# A minibinder for a Melainabacteria HEPN domain

A tryptophan sits on one helix of this target, with aromatic side chains nearby and charged ones around the rim. The target is a HEPN domain-containing protein from Candidatus Melainabacteria bacterium GWF2_37_15, and the binder is a helical protein of 87 residues. All structures and binding effects described here come from computation rather than measurement.

Target sequence: MEDKEILINNWLLKSDESFEDAKINIDNNRLSNAQNRVYYAVFYAVSALAQKLGFITSKHNQLRAWFNREFVKTKQVDNRYSKIYTKLFDNRHKSDYTFSFKPTKQTIQEELKEAQEFIQVIKQLIINKGEQHE

Starting binder sequence: SKKLLNRIFKTLDRYQNLAQFLADSGVPGAEEFEDDLDEAQFRFQNRYERASSSGSSEEEEEAIEDFLEELERLASDFFESNFFRRR

This is the structural model for those sequences.
């Protein structure tokens, strides 16, 4: 296995782990923690895509901007996923939490479902781009 | 090499799990510490990939050494800010 594939797979493993952690936090009614884990599940998946395509960044906001520019604005990815990515990014930290935006269990479960769909789209992009770079 | 990368990822996991636990517990600065670790991971993985693609084991080793030093610095800075200062 080439080192590049090891690096990509590390990002994907962290995505899977964060997704499972979100489910555990939902089950334990730790909803703010769960929302944070949903963000990281998405973030790590997008990071794997960036690694695959050689995009260089060191910032969470730059990664999101790159994804939107390269995949959403070009209509390769549905804009609904840009909206959920942005919502998760904005709410990823408890310190950014406002009293007017408190997660409910139902809201986090909906975000988890949308995140799962988004992550599958990202994983498919990683597969397709490997085939296109032949 | 795969063994070396796995050891590095284990070290990173320990820092990231600690940062996540502290952030989940509401410790001031822990969310920024978590962000700093993510950014360091990006820098490391990009630098390591370039070194590996060029076939330079020397550059791979430098990337690893600099990464480990960065992780220690980030953790040290965080804990000094939270435990060295009064309050």
């Amino acid at each position: 296995m080439e080192d590049k594939e090891i690096l990509i797979n590390n990002w994907l493993l962290k995505s899977d782990e964060s997704f499972e952690d979100a489910k555990i936090n939902i089950d334990n009614n730790r909803l703010s923690n769960a929302q944070n884990r949903v963000y990281y599940a998405v973030f790590y998946a997008v990071s794997a895509l960036a690694q695959k395509l050689g995009f260089i960044t060191s910032k969470h906001n730059q990664l999101r901007a790159w994804f939107n520019r390269e995949f959403v604005k070009t209509k390769q990815v549905d804009n609904r996923y840009s909206k959920i990515y942005t919502k998760l990014f904005d709410n990823r930290h408890k310190s950014d939490y406002t009293f007017s935006f408190k997660p409910t269990k139902q809201t986090i479960q909906e975000e988890l479902k949308e995140a799962q769909e988004f992550i599958q789209v990202i994983k498919q992009l990683i597969i397709n781009k490997g085939e296109q770079h032949e | 090499s795969k063994k070396l990368l796995n050891r590095i990822f284990k070290t990173l996991d320990r820092y990231q799990n600690l940062a996540q636990f502290l952030a989940d517990s509401g410790v001031p600065g822990a969310e920024e510490f978590e962000d700093d670790l993510d950014e360091a991971q990006f820098r490391f993985q990009n630098r390591y990939e370039r070194a590996s693609s060029s076939g330079s084991s020397e550059e791979e080793e430098e990337a690893i050494e600099d990464f480990l030093e960065e992780l220690e610095r980030l953790a040290s800075d965080f804990f000094e800010s939270n435990f060295f200062r009064r309050r």

The binder's second helix crosses that tryptophan, W11, and lays F42 against it, while its first helix runs past target I6, K14 and R37. Each candidate changes the binder and is compared with the baseline, the best design so far.

## The polar faces of the first and second helices

The first candidate is D13W, at a binder aspartate that forms a salt bridge with target K14. Compared with the baseline, it is predicted to reduce affinity sharply. The tryptophan hydrogen-bonds to target N10 and rests against N10 and L13, but the bridge goes, as do more distant links to target R92 and Y40. A bulky ring may disturb the seating of the binder here, and the change is dropped.

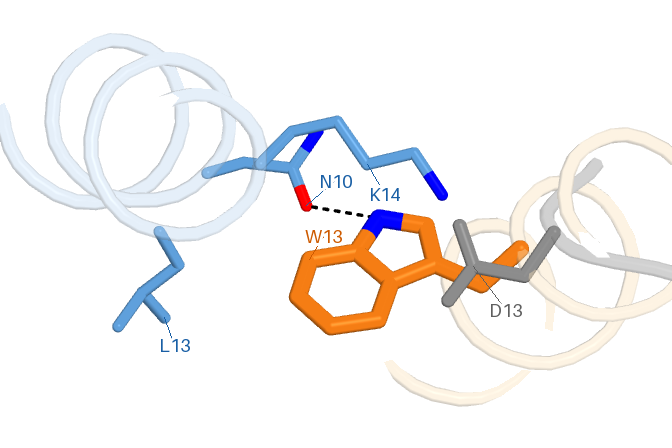
D13W is shown with target N10, L13 and K14, with the old side chain in gray, the new one in orange and target residues in blue. Throughout, dashed lines are the polar contacts of just the one model drawn; some don't hold up in repeat predictions, and the text doesn't count them.

Next comes K2D/Q16R/E39R. Binder K2 touches target I6, Q16 hydrogen-bonds to K14, and E39 lies along the target loop at S58 and K59, pairing with the lysine. The predicted outcome is a steep decline, and the complex cannot be modelled reliably. Both arginines would bring positive charge near target lysines, so repulsion is plausible, though no single change can be blamed. The baseline stays.

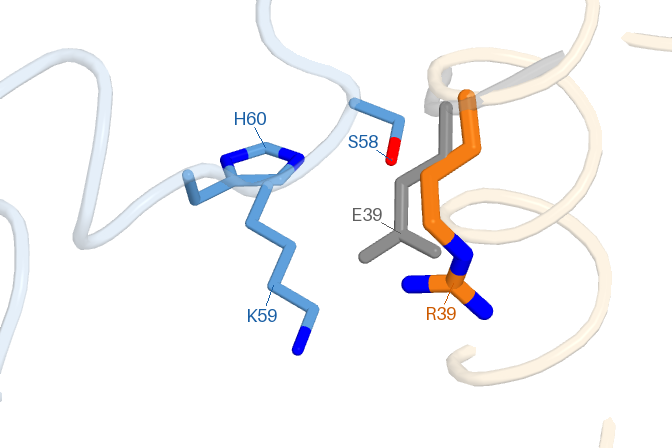
E39R is shown with target S58, K59 and H60.

In F9L/D13Q/N46Q, the original binder residues contact target L7 and N10 (F9), K14 (D13) and I56 (N46). In silico, this combination should lower affinity greatly. The leucine reaches only N10, Q13 hydrogen-bonds to K14 in place of the salt bridge, and Q46 adds a bond to the target backbone at F55. Lost cover over L7 may contribute, but the effects cannot be separated, and none of these changes is kept.

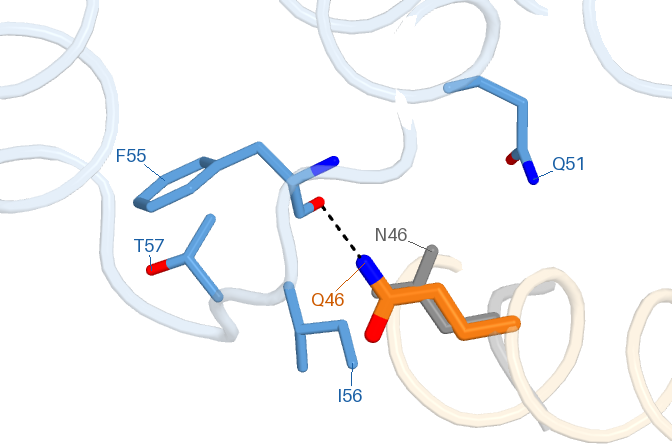
N46Q is shown with target Q51, F55, I56 and T57.

F9Y/Q20E/E39Q alters the binder ring over target L7 and N10, a glutamine hydrogen-bonded to target R37, and the glutamate paired with K59. In the model, this variant seems to bind far less strongly than the baseline. Its placement on the target is too uncertain for contacts to explain why, and it is set aside.

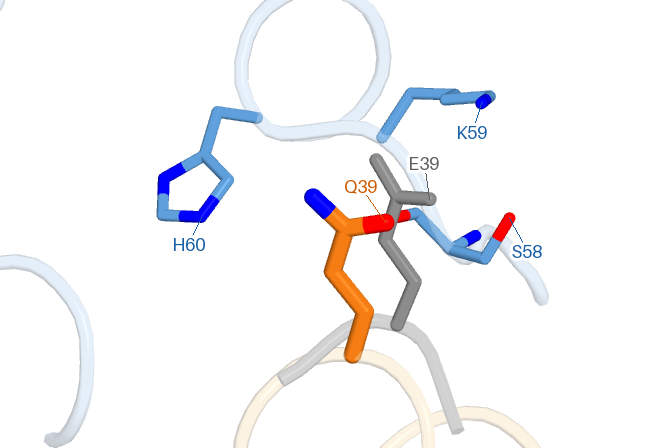
E39Q is shown with target S58, K59 and H60.

## Along the second helix and its neighbouring loops

E31L replaces a binder glutamate that lies against target H93 and hydrogen-bonds to S95 and the backbone of K94. It is predicted to preserve affinity. Leucine keeps only the H93 contact, which suggests that those hydrogen bonds add little, as is common where water competes for them. With no gain, E31 stays.

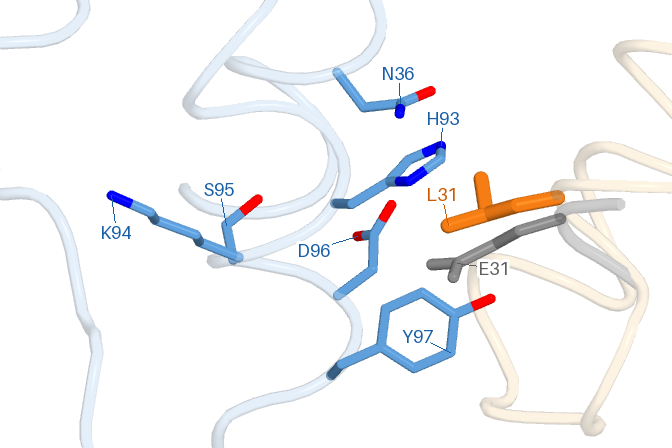
E31L is shown with target N36, H93, K94, S95, D96 and Y97.

Farther along, E49Q removes the charge from a binder side chain that rests on target K4 and L7, bridges to K4 and hydrogen-bonds to Q51. The computed outcome is essentially no change. Glutamine has nearly the same shape and keeps everything except the salt bridge, so fit probably matters more here than charge. The baseline is retained.

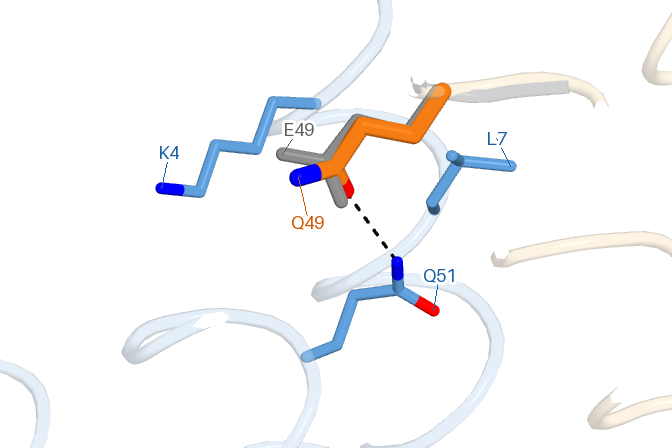
E49Q is shown with target K4, L7 and Q51.

E39Y puts a ring where the binder glutamate meets target S58 and K59. In silico, it should lower affinity by a wide margin. The tyrosine lies against S58 and H60 and leaves K59, while links to target R37 and R92 vanish elsewhere. A large ring may displace the helix from its seat beside this loop, and the change is discarded.

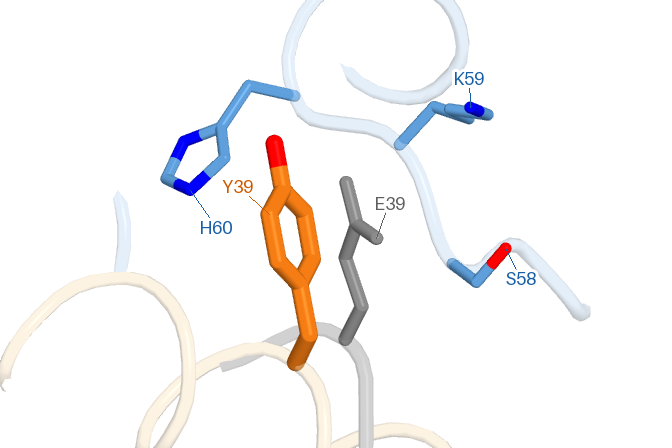
E39Y is shown with target S58, K59 and H60.

D24E/E31A/E39A lengthens a binder aspartate that contacts target N33 and K94, and trims the glutamates facing H93 and K59. This variant is predicted to bind about as strongly as the baseline, which stays in place. E24 still touches N33, A31 touches H93 and A39 touches S58, but their polar links are gone, along with the bridge from binder D35 to target R92. Unless the changes offset one another, the K59 bridge is dispensable, which points to bulk as the likelier trouble with tyrosine at 39.

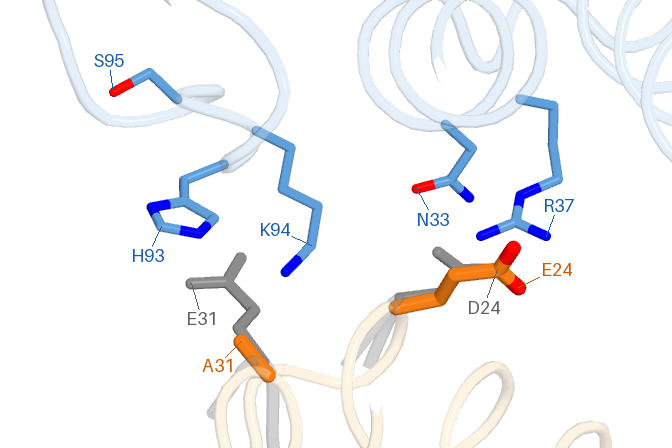
D24E and E31A are shown with target N33, R37, H93, K94 and S95.

N46D gives a negative charge to the binder asparagine resting against target I56. It is predicted to reduce affinity. The aspartate makes the same contact, so the contacts alone do not explain the loss. One possibility is the cost of stripping water from a charge beside a hydrophobic side chain. N46 is kept.

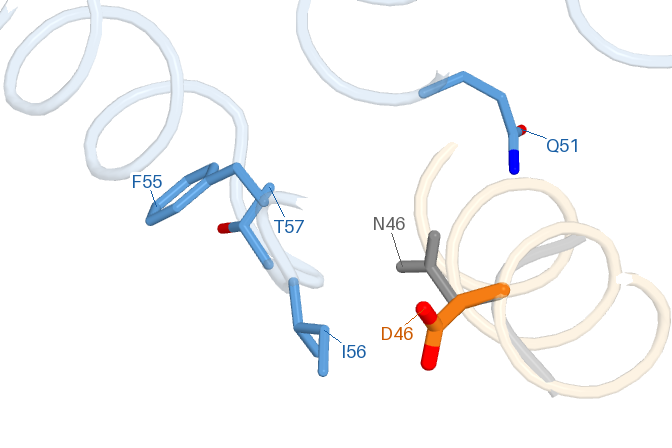
N46D is shown with target Q51, F55, I56 and T57.

## Around target R37 and Y40

E34L replaces a binder glutamate that bridges to target R37 and lies on Y40. The predicted outcome is an improvement, and this candidate becomes the baseline. Leucine gives up the bridge and stays on the tyrosine, while binder Q20 moves its hydrogen bond from R37 to N36. An aromatic ring probably gains more from nonpolar cover than the exposed charge pair was providing.

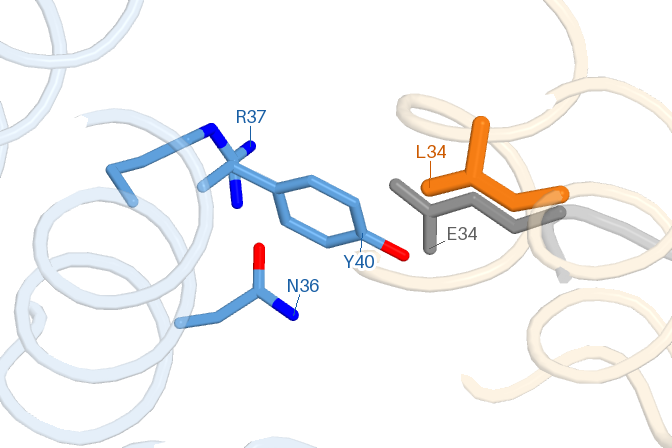
E34L is shown with target N36, R37 and Y40.

On that background comes N6Y/Q20F/D38H. Binder N6 has no consistent partner, Q20 contacts target N36 and R37, and D38 hydrogen-bonds to Y40, Y44 and H60 while touching F43. In silico, the combination should raise affinity, and all three changes are carried forward. Y6 now reaches target I6, F20 lies against R37 and Y40, and H38 nestles among Y40, F43 and Y44, keeping the bond to Y44. Covering more nonpolar surface and removing a charge from the aromatic cluster could both help, but the credit belongs to the set.

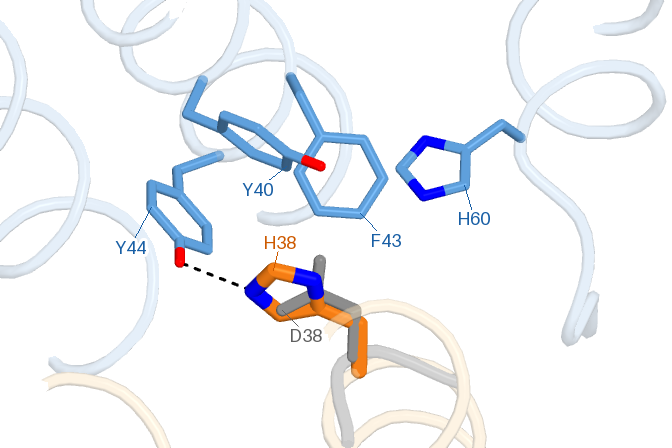
D38H is shown with target Y40, F43, Y44 and H60.

## The first helix and the flanking third helix

F9L/F20A/E60P shrinks the binder rings over target L7 and N10 and over R37 and Y40, and removes a glutamate close to the like-charged target D3. In the model, this variant seems to bind less strongly than the baseline and is not kept. L9 again misses L7, A20 only grazes R37, and P60 has no lasting contact. Lost packing is a reasonable explanation, although proline may also strain the third helix.

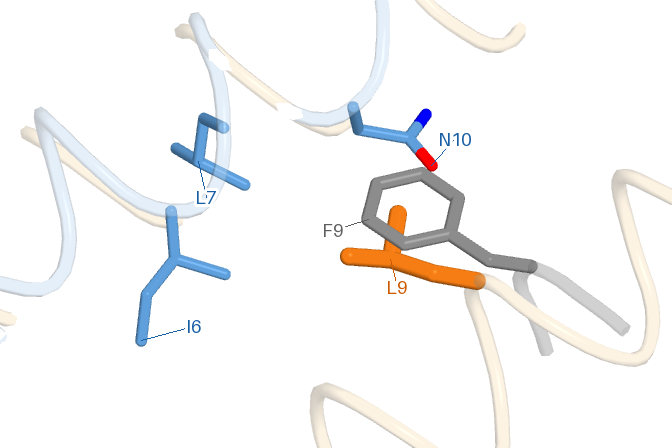
F9L is shown with target I6, L7 and N10.

F9G takes away the binder side chain over target L7 and N10, with no other change. It is predicted to reduce affinity. Glycine makes no stable contact, and the distant pairing of binder E39 with target K59 also lapses. The phenylalanine probably contributes useful packing, though glycine's tendency to loosen helices may add to the loss. F9 stays.

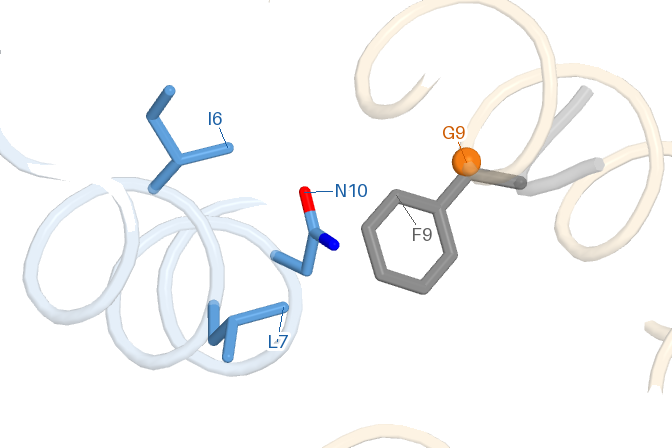
F9G is shown with target I6, L7 and N10.

D13E lengthens the binder aspartate that pairs with target K14 and sits near target E17. The computed outcome is no appreciable change, so D13 is retained. The glutamate loses the bridge and remains near the like charge of E17. This suggests that the bridge is worth little on this baseline, and that tryptophan's earlier penalty owed more to its size or character.

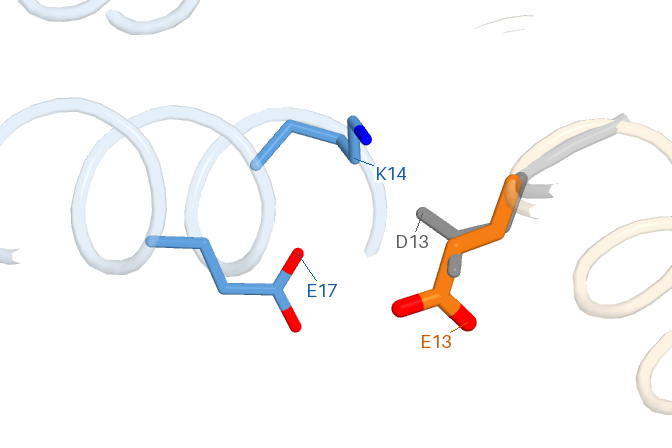
D13E is shown with target K14 and E17.

E58A changes a residue on the binder's third helix that has no regular contact with the target. In silico, it should not alter affinity much. Alanine makes no contact either, as expected for a position outside the interface, and the baseline stands.

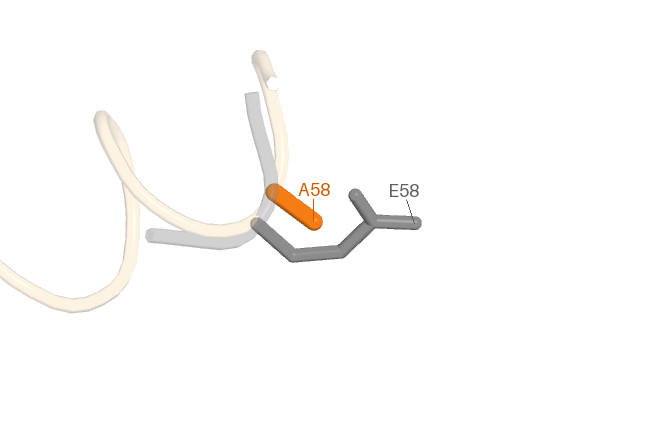
E58A is shown with no target residue near enough to be drawn.

F20W enlarges the binder ring lying against target R37 and Y40. This variant is predicted to bind less strongly than the baseline and is dropped. Tryptophan keeps those partners and adds N36, but farther away binder E39 leaves target K59 and Q45 loses its bond to N10. The larger ring may shift the binder enough to spoil the overall fit.

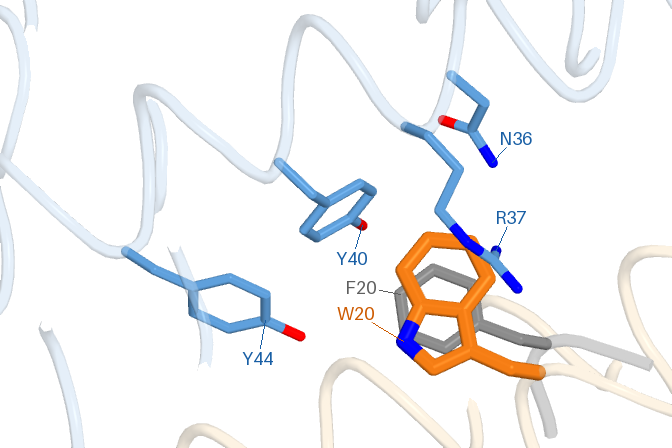
F20W is shown with target N36, R37, Y40 and Y44.

## What the site asks of a binder

The best design is N6Y/Q20F/E34L/D38H. It has a confidently modelled interface and is predicted to bind much more strongly than the starting design.

Final binder sequence: SKKLLYRIFKTLDRYQNLAFFLADSGVPGAEEFLDDLHEAQFRFQNRYERASSSGSSEEEEEAIEDFLEELERLASDFFESNFFRRR

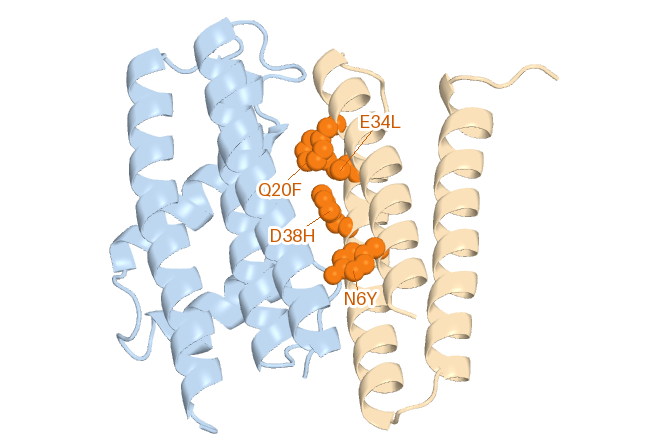
The whole final complex is shown with the target in pale blue, the binder in pale orange and the side chains that differ from the start as orange spheres.

The predictions favor well-fitted nonpolar and aromatic cover around target Y40, F43 and Y44. Leucine at binder position 34 has direct support, while F20 and H38 are supported only as a set with Y6, which touches target I6. The models also favor keeping binder F9 over target L7 and N10. Binder Q41, F42 and Q45 surround target W11 and appear to anchor the interface, although none of them is varied.

The polar rim looks more forgiving: binder position 31 accepts leucine, 49 accepts glutamine and 13 accepts either acid, all without predicted gain. Position 46 is better left as a neutral asparagine beside target I56. The predictions argue against aspartate there, glycine at 9, tryptophan at 13 or 20, and tyrosine at 39, where glutamate or perhaps a small side chain fits better.